A tryptophan on a loop, with a tyrosine and several helices nearby, is the most distinctive residue of this site on a nucleotidyltransferase family protein from Virgibacillus. The binder is a 63-residue, two-helix minibinder. Every structure and every change in binding described here is computed, not measured.

Target sequence: MISSLVMYITDTLNATKGTWGIGGSQLLYQYGIVDEVHDLDLIIPDNEVQLFTGAMRCIGTEKDVQKKHPFLTTYFFKFCVDQLEVDVMSEFKIGHSDGVYTYAFTKNSIVEHQIKGKKVPFCKLEDWFILYQLIPGRERKVKQLENYFLGNGICYPSILLAAIEENLPLQMKKRIQTVLDNTIEANGNWKSK

Starting binder: NPFSSEAAEMFIEQLARNLEEAMEFLEENGGDDDDDEEARRKEKRLMERFMEYAERMLRRAQQ

Predicted starting complex, target first:
Amino acid sequence: MISSLVMYITDTLNATKGTWGIGGSQLLYQYGIVDEVHDLDLIIPDNEVQLFTGAMRCIGTEKDVQKKHPFLTTYFFKFCVDQLEVDVMSEFKIGHSDGVYTYAFTKNSIVEHQIKGKKVPFCKLEDWFILYQLIPGRERKVKQLENYFLGNGICYPSILLAAIEENLPLQMKKRIQTVLDNTIEANGNWKSK
Amino acid sequence: NPFSSEAAEMFIEQLARNLEEAMEFLEENGGDDDDDEEARRKEKRLMERFMEYAERMLRRAQQ
């Protein structure tokens, strides 16, 4: 269940009327893929950075940030809200052996969920499946997403199909194609209720 | 009957949503700049891949 602190942050960000989305472990938690969430990852468009950082400064303490390879994200901020660490990112960019992958965040990058009578915008699992493969040390989350897709199908095949057309590592493209292939039967299992 | 009314409606609806999402994705992520030839080539390749994917799903549903 989403925490009251995350719902409070959601109220604050929804009041901006800007476009934003919850990613990372809180997204995976929403779908039952992980059991615990210890931080909050937020994605915003780069043309709304001042709007969202202004809102976050009203409710939390901004912390120093040191960007590390492979992260090339244009805007990266870190806040602490009542002991919850909150990362706010725009133009989420990750370097890899074959180039730079940009998470193109738009209005179509989110799915709104109705939680306790409020609209809570979440990123799409397919986008984070790609991102986690590019972030070192995230193999467990990649496998958890694969297992989720195998059991439930994929909702946004165009995201994975577009990723294959990007200049990504070959092994990553093969992994994405395998997910597409292995979930065709699950997506097409319409004969069961 | 593999195409009972309810089950067939669910499958067709899912395929329609997937197609609609692919078209929206192309509009948002690849089709804004008329002068960007590489973006147009990526759009064409993406549509081709989506059509192949949809065809595979239809064949699996008919088995």

The starting design has no reliably predicted placement on the target, and it serves as the first lead. Each variant is made from the current lead and compared with it. Mutated residues always belong to the binder.

## Variant 1: positions 49 and 50

Do leucine in place of Arg49 and valine in place of Phe50, on helix 2 and without known contacts, reduce predicted affinity?

Result: No, they leave it about as is. The binder's placement remains uncertain, and neither mutation is kept.

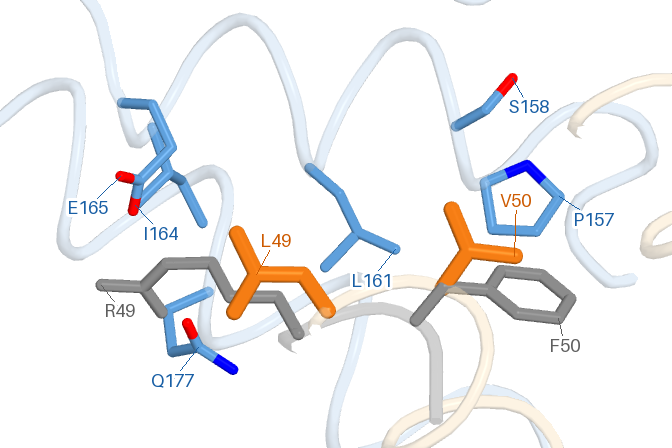
Leu49 and Val50 near target Leu161 and Glu165, with old side chains gray, new ones orange and target residues blue. In every panel, a dashed line is a polar contact in that particular model; the discussion ignores those that don't recur across predictions.

## Variant 2: positions 7 and 45

How do phenylalanine in place of Ala7 (helix 1) and lysine in place of Arg45 (helix 2) look for binding? Neither original has an established partner.

Result: Unremarkable, with predicted binding essentially unchanged. No dependable pose emerges, so the lead stays.

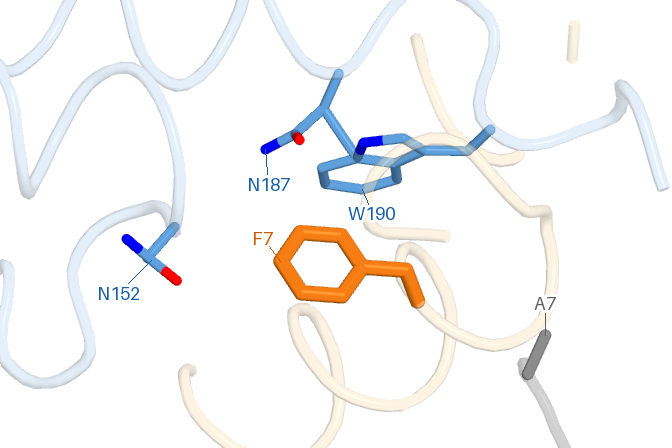
Phenylalanine in place of Ala7, with target Asn187 and Trp190.

## Variant 3: positions 7 and 57

What do serine in place of Ala7 and glutamine in place of Met57 (helix 2), also without defined contacts, do to the complex's modelled strength?

Result: Nothing notable. These polar substitutions leave the placement unresolved and are dropped.

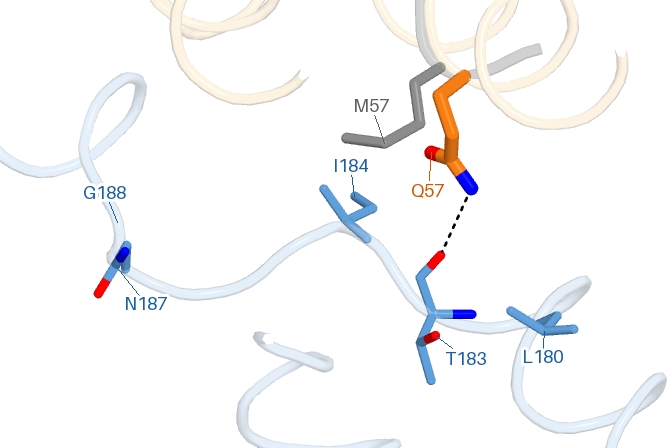
Glutamine in place of Met57, with target Thr183, Ile184 and Asn187.

## Variant 4: positions 11 and 14

Suppose helix 1 takes tyrosine in place of Phe11 and histidine in place of Gln14, neither yet having assignable contacts. Would that be an upgrade?

Result: Yes, a predicted upgrade, and this becomes the lead. The binder now has a defined pose, with both new rings against the target's Trp190. His14 also meets target Tyr156 and hydrogen-bonds to the backbone of Cys155. Aromatic contact plus a directional bond plausibly anchors the helix, though the credit belongs to the pair.

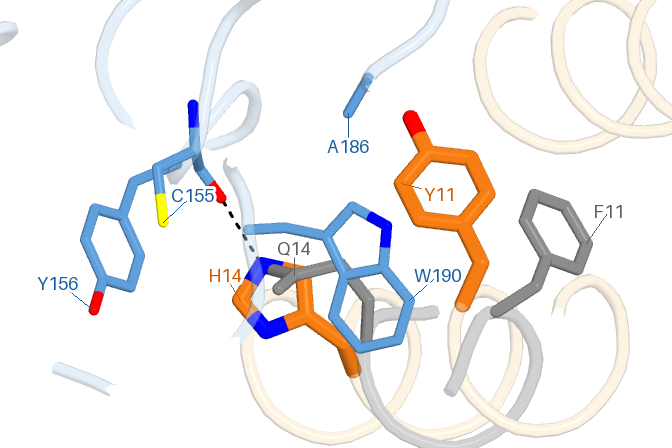
Tyr11 and His14 replacing phenylalanine and glutamine, with target Cys155, Tyr156 and Trp190.

## Variant 5: positions 29 and 49

Consider leucine in place of Asn29, which has no consistent target contact, and tyrosine in place of Arg49, which forms a salt bridge with target Glu165. Do they raise, lower or preserve binding?

Result: They lower predicted binding sharply and are discarded. The pose becomes uncertain. Tyrosine's bulk or the lost charge may contribute, but Leu29 cannot be ruled out.

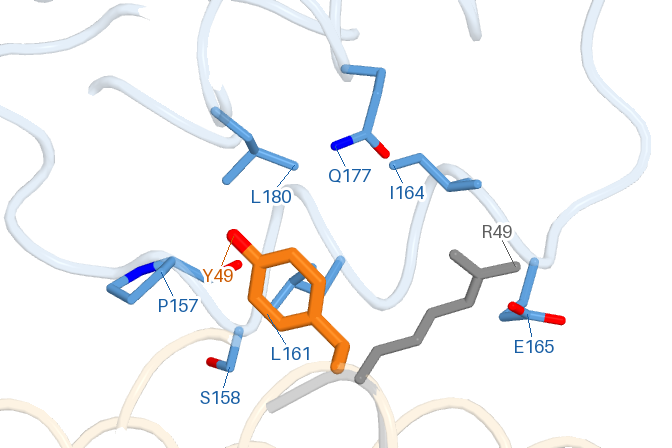
Tyrosine in place of Arg49, with target Leu161 and Glu165.

## Variant 6: position 18

Asn18 on helix 1 rests against target Tyr156 and hydrogen-bonds to Ser158, including its backbone. Does aspartate in place of Asn18 improve affinity?

Result: Yes, predicted affinity improves greatly, giving a new lead. Asp18 keeps those contacts and fits against Ser158 as well. With shape nearly unchanged, charge is the likely reason: a carboxylate is a strong acceptor for the serine's hydroxyl and backbone NH.

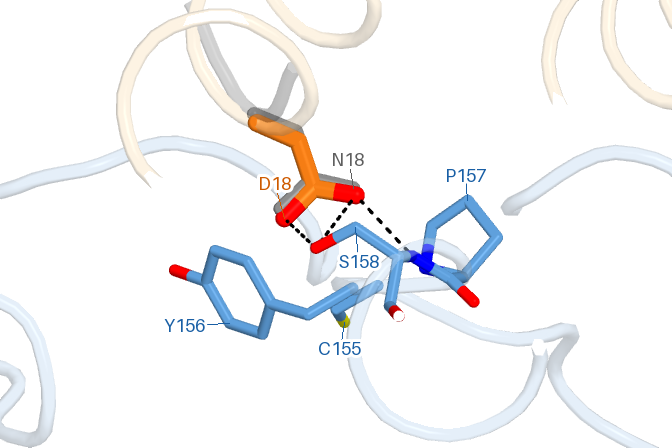
Aspartate in place of Asn18, with target Tyr156, Pro157 and Ser158.

## Variant 7: positions 10 and 14

Met10 lies against target Trp190, while His14 bonds to the Cys155 backbone and contacts Tyr156 and Trp190. Do glutamate in place of Met10 and phenylalanine in place of His14 reduce affinity?

Result: Yes, they reduce it in the prediction, and the lead stands. Both still reach target Trp190, and Phe14 meets Cys155 and Pro157, but its ring cannot make histidine's hydrogen bond. That loss is a plausible cause, although binder Arg56 also loses its bond to the target's Leu180 backbone.

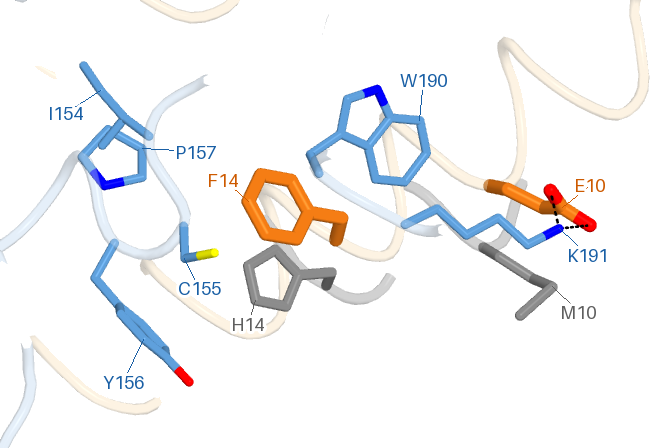
Phe14 and Glu10 replacing histidine and methionine, with target Cys155, Pro157 and Trp190.

## Variant 8: positions 15 and 46

Leu15 covers target Pro157, and Leu46 sits against target Leu161 and Ala162. How do arginine in place of Leu15 and glutamate in place of Leu46 look?

Result: Poor; predicted binding deteriorates, so both leucines stay. The binder adopts a different pose, with Arg15 grazing target Asp82 and Glu46 grazing Gln83. Charged side chains probably suit the original nonpolar patch badly.

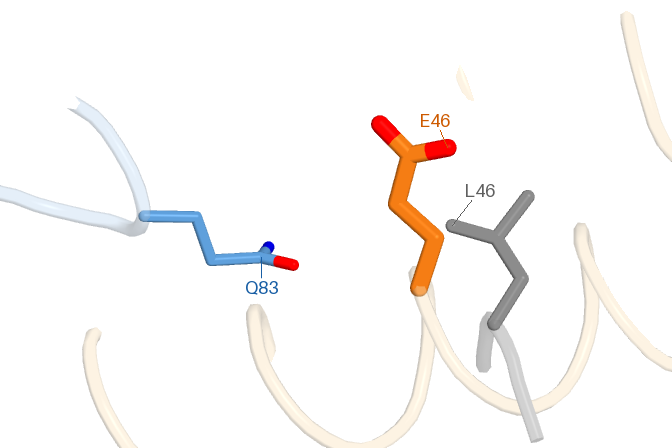
Glutamate in place of Leu46, with target Gln83.

## Variant 9: positions 24, 43, 52 and 57

Glu24 brushes target Asn108, Met57 brushes target Thr183, Ile184 and Glu185, and Glu43 and Glu52 lack regular partners. What do aspartate in place of Glu24, leucine in place of Glu43, alanine in place of Glu52 and glutamine in place of Met57 do to the complex?

Result: They weaken the modelled complex severely and are rejected. No reliable pose remains, which such light original contacts do not explain.

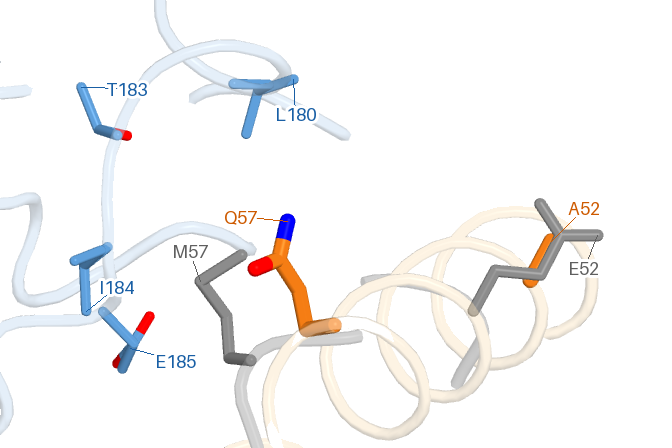
Gln57 and Ala52 replacing methionine and glutamate, with target Thr183, Ile184 and Glu185.

## Variant 10: positions 25 and 39

Phe25 on helix 1 leans on target Ala104 and Thr106, while Ala39 on helix 2 makes no lasting contact. Would asparagine in place of Phe25 and leucine in place of Ala39 be an upgrade?

Result: Yes, a computed upgrade, and both enter the lead. Asn25 hydrogen-bonds to target Thr106, and binder Glu24 gains a bond to target Asn108. This polar edge seems to suit an amide, though Leu39, still away from the target, could help indirectly.

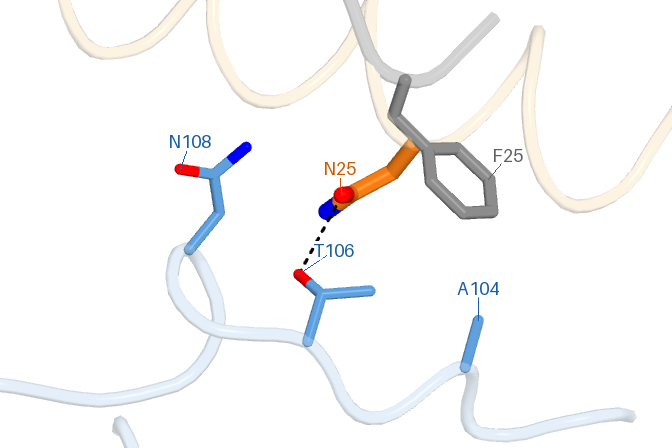
Asparagine in place of Phe25, with target Ala104, Thr106 and Asn108.

## Variant 11: position 42

Consider arginine in place of Lys42, a helix 2 residue salt-bridged to target Glu166. Does it raise, lower or preserve binding?

Result: It preserves predicted binding, and the lead is unchanged. Arg42 only skims target Glu166, suggesting that the bridge contributes little.

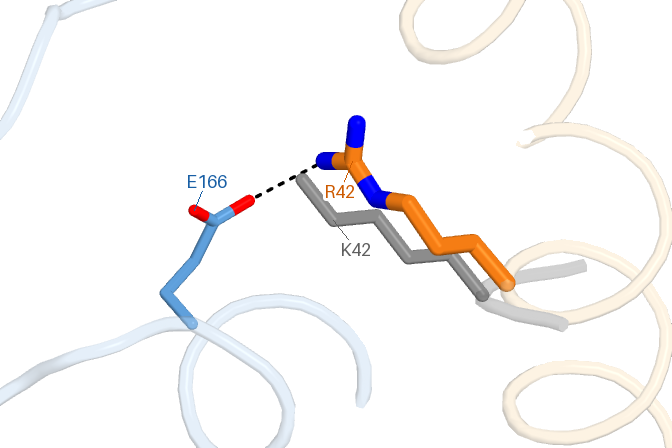
Arginine in place of Lys42, with target Glu166.

## Variant 12: positions 4, 10, 33 and 50

Met10 contacts target Trp190, Phe50 contacts target Leu161, and Ser4 and Asp33 have no regular partners. Do threonine in place of Ser4, glutamate in place of Met10, glycine in place of Asp33 and valine in place of Phe50 improve affinity?

Result: Yes, predicted affinity improves, and all four are carried forward. Glu10 forms a salt bridge with target Lys191, Val50 lightly contacts target Ser158 and Leu161, and Thr4 and Gly33 stay clear. Binder Tyr11 gains hydrogen bonds to target Asn187 and the Ile154 backbone. These polar links may explain the gain, but no mutation is isolated, and Glu10 also appeared in the unfavorable variant 7.

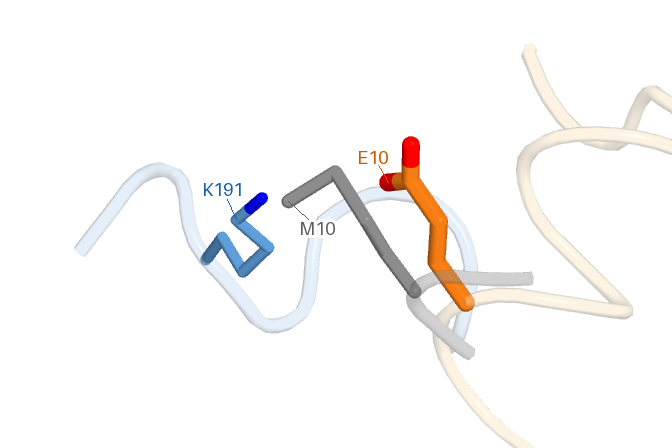
Glutamate in place of Met10, with target Lys191.

## Variant 13: positions 2, 3, 14 and 18

In the binder's opening loop, Pro2 grazes target Asn189 and Phe3 lies across target Ile184, Glu185 and Gly188. His14 and Asp18 bond to target Cys155 and Ser158, respectively. Do tyrosine in place of Pro2, arginine in place of Phe3, isoleucine in place of His14 and glutamine in place of Asp18 reduce affinity?

Result: Yes, predicted affinity falls steeply, and the lead holds. The pose shifts, Tyr2 and Arg3 make no sustained contact, and Ile14 meets target Asn187 instead. Gln18 still bonds to target Ser158 but lacks the charge, and binder Tyr11 loses its hydrogen bonds. Several anchors probably suffer together.

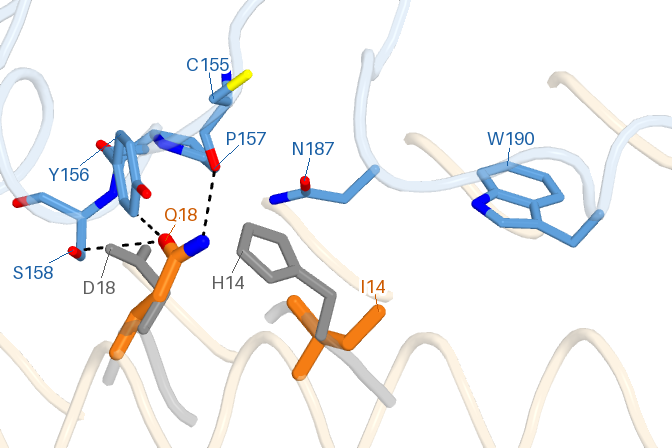
Gln18 and Ile14 replacing aspartate and histidine, with target Cys155, Ser158, Asn187 and Trp190.

## Variant 14: positions 29 and 51

Asn29 now rests on target Ala104, while Met51 has no consistent partner. How do alanine in place of Asn29 and glycine in place of Met51 look?

Result: Unremarkable, with computed binding about level, so neither is adopted. Ala29 just reaches target Ala104 and Gly51 stays out of contact, suggesting that both positions are peripheral.

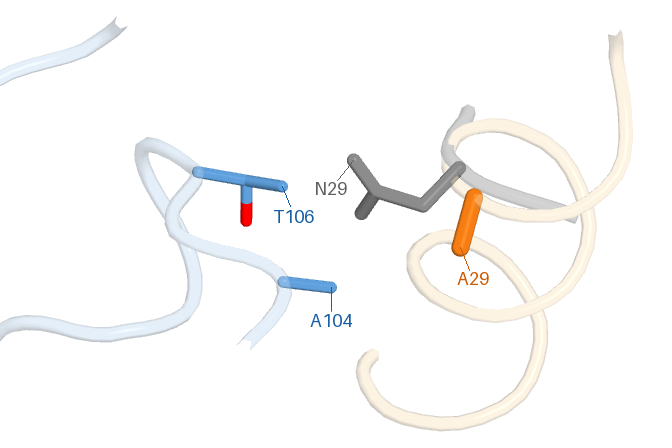
Alanine in place of Asn29, with target Ala104 and Thr106.

## Variant 15: positions 49 and 57

Arg49 lies along target Leu161 and pairs with Glu165, while Met57 contacts target Ile184 and Asn187. What do leucine in place of Arg49 and glutamine in place of Met57 do to the complex?

Result: Nothing notable for its predicted strength, and the lead stays. Leu49 still contacts target Leu161 and Glu165, and Gln57 bonds to the backbone of target Thr183 and Glu185. Either the Arg49 salt bridge is dispensable or the new bonds offset its loss.

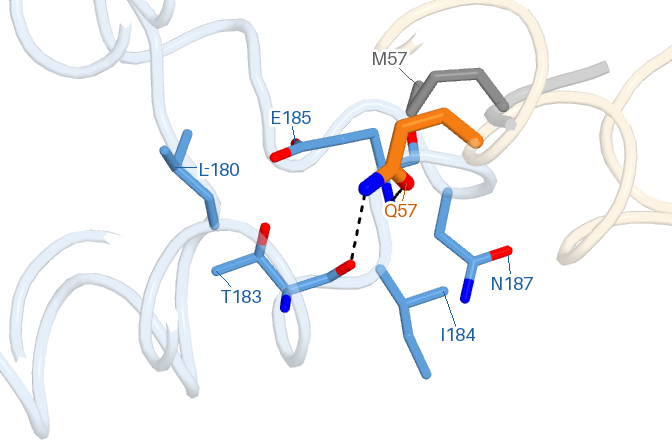
Glutamine in place of Met57, with target Thr183, Ile184 and Glu185.

## Variant 16: positions 10, 21, 45 and 49

Glu10 pairs with target Lys191, Glu21 with target Lys124, and Arg45 and Arg49 with target Glu165. Would methionine in place of Glu10, arginine in place of Glu21, histidine in place of Arg45 and aspartate in place of Arg49 be an upgrade?

Result: No, a large predicted downgrade, and none is kept. The placement becomes unreliable. The mutations remove the charges behind these salt bridges, and the reversals at 21 and 49 probably add repulsion.

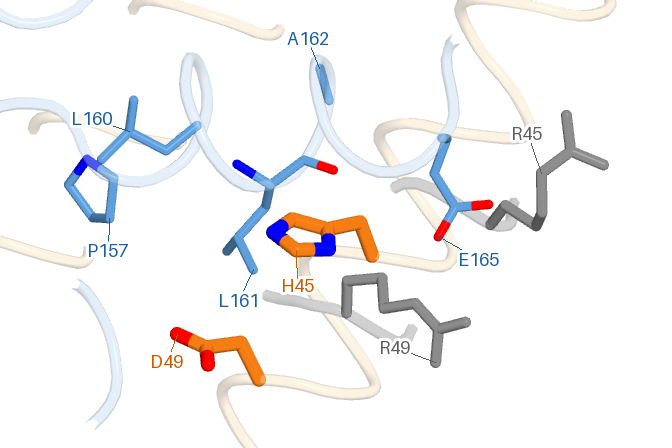
Asp49 and His45 replacing arginines, with target Leu161 and Glu165.

## Variant 17: position 29

Consider alanine in place of Asn29 alone, where asparagine contacts target Ala104. Does it raise, lower or preserve binding?

Result: It preserves modelled binding, leaving the lead in place. Ala29 again makes only faint contact with target Ala104, so the amide appears unnecessary.

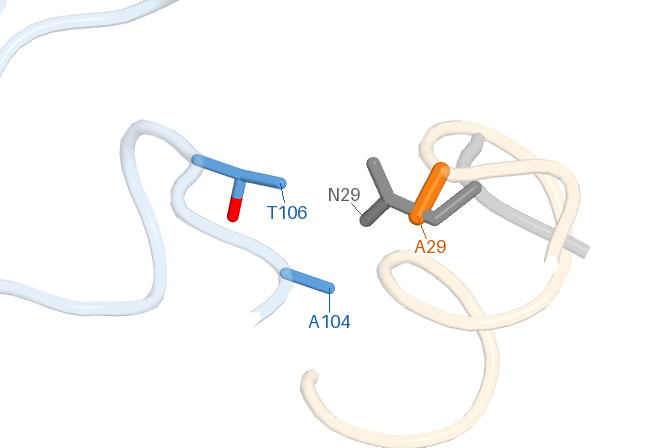
The single mutation to Ala29, with target Ala104 and Thr106.

## Variant 18: positions 7 and 50

Ala7 skims target Gly188, and Val50 skims target Ser158 and Leu161. Do phenylalanine in place of Ala7 and glutamate in place of Val50 improve affinity?

Result: No, predicted affinity drops heavily, and both are discarded. The binder loses its defined pose. A large ring may crowd the target's loop, or a charge may sit badly beside target Leu161.

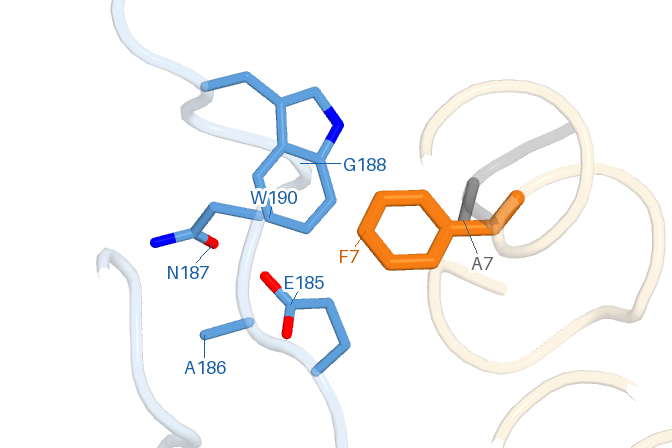
Phenylalanine in place of Ala7, with target Asn187, Gly188 and Trp190.

## What does this target want?

The best design is variant 12, which also carries the mutations of variants 4, 6 and 10. It is predicted to bind far better than the start, with a confidently modelled interface.

Final binder: NPFTSEAAEEYIEHLARDLEEAMENLEENGGDGDDDEELRRKEKRLMERVMEYAERMLRRAQQ

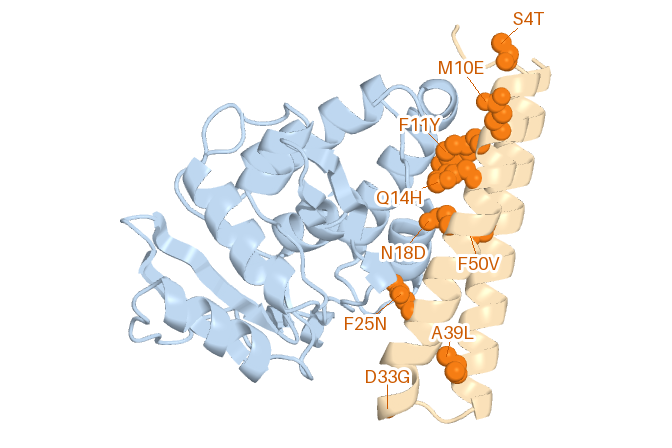
The final complex, with the target pale blue, the binder pale orange and side chains that differ from the start as orange spheres.

On helix 1, the predictions favor rings that can also hydrogen-bond: Tyr11 and His14 lie against target Trp190 and bond to the backbone of Ile154 and Cys155. The clearest single preference is aspartate at binder position 18, facing target Ser158. Asn25 suits the polar edge at target Thr106.

Nonpolar contact is favored where binder Leu15 and Leu46 cover target Pro157, Leu161 and Ala162. Binder Phe3 and Tyr53 rest on target Ile184, though Tyr53 is never varied. Complementary charges surround this core: binder Glu10 and Glu21 face target Lys191 and Lys124, Arg45 and Arg49 face target Glu165, and Arg56 faces target Asp181.

Binder positions 29, 42 and 51 accept the alanine, arginine and glycine tried there, and Leu49 with Gln57 is tolerated. The predictions argue against charges at 15, 46 or 50, a purely nonpolar residue at 14, bulk at 7 and reversed charges at 21 or 49. Each of these warnings comes from combined mutations, so the individual blame remains uncertain.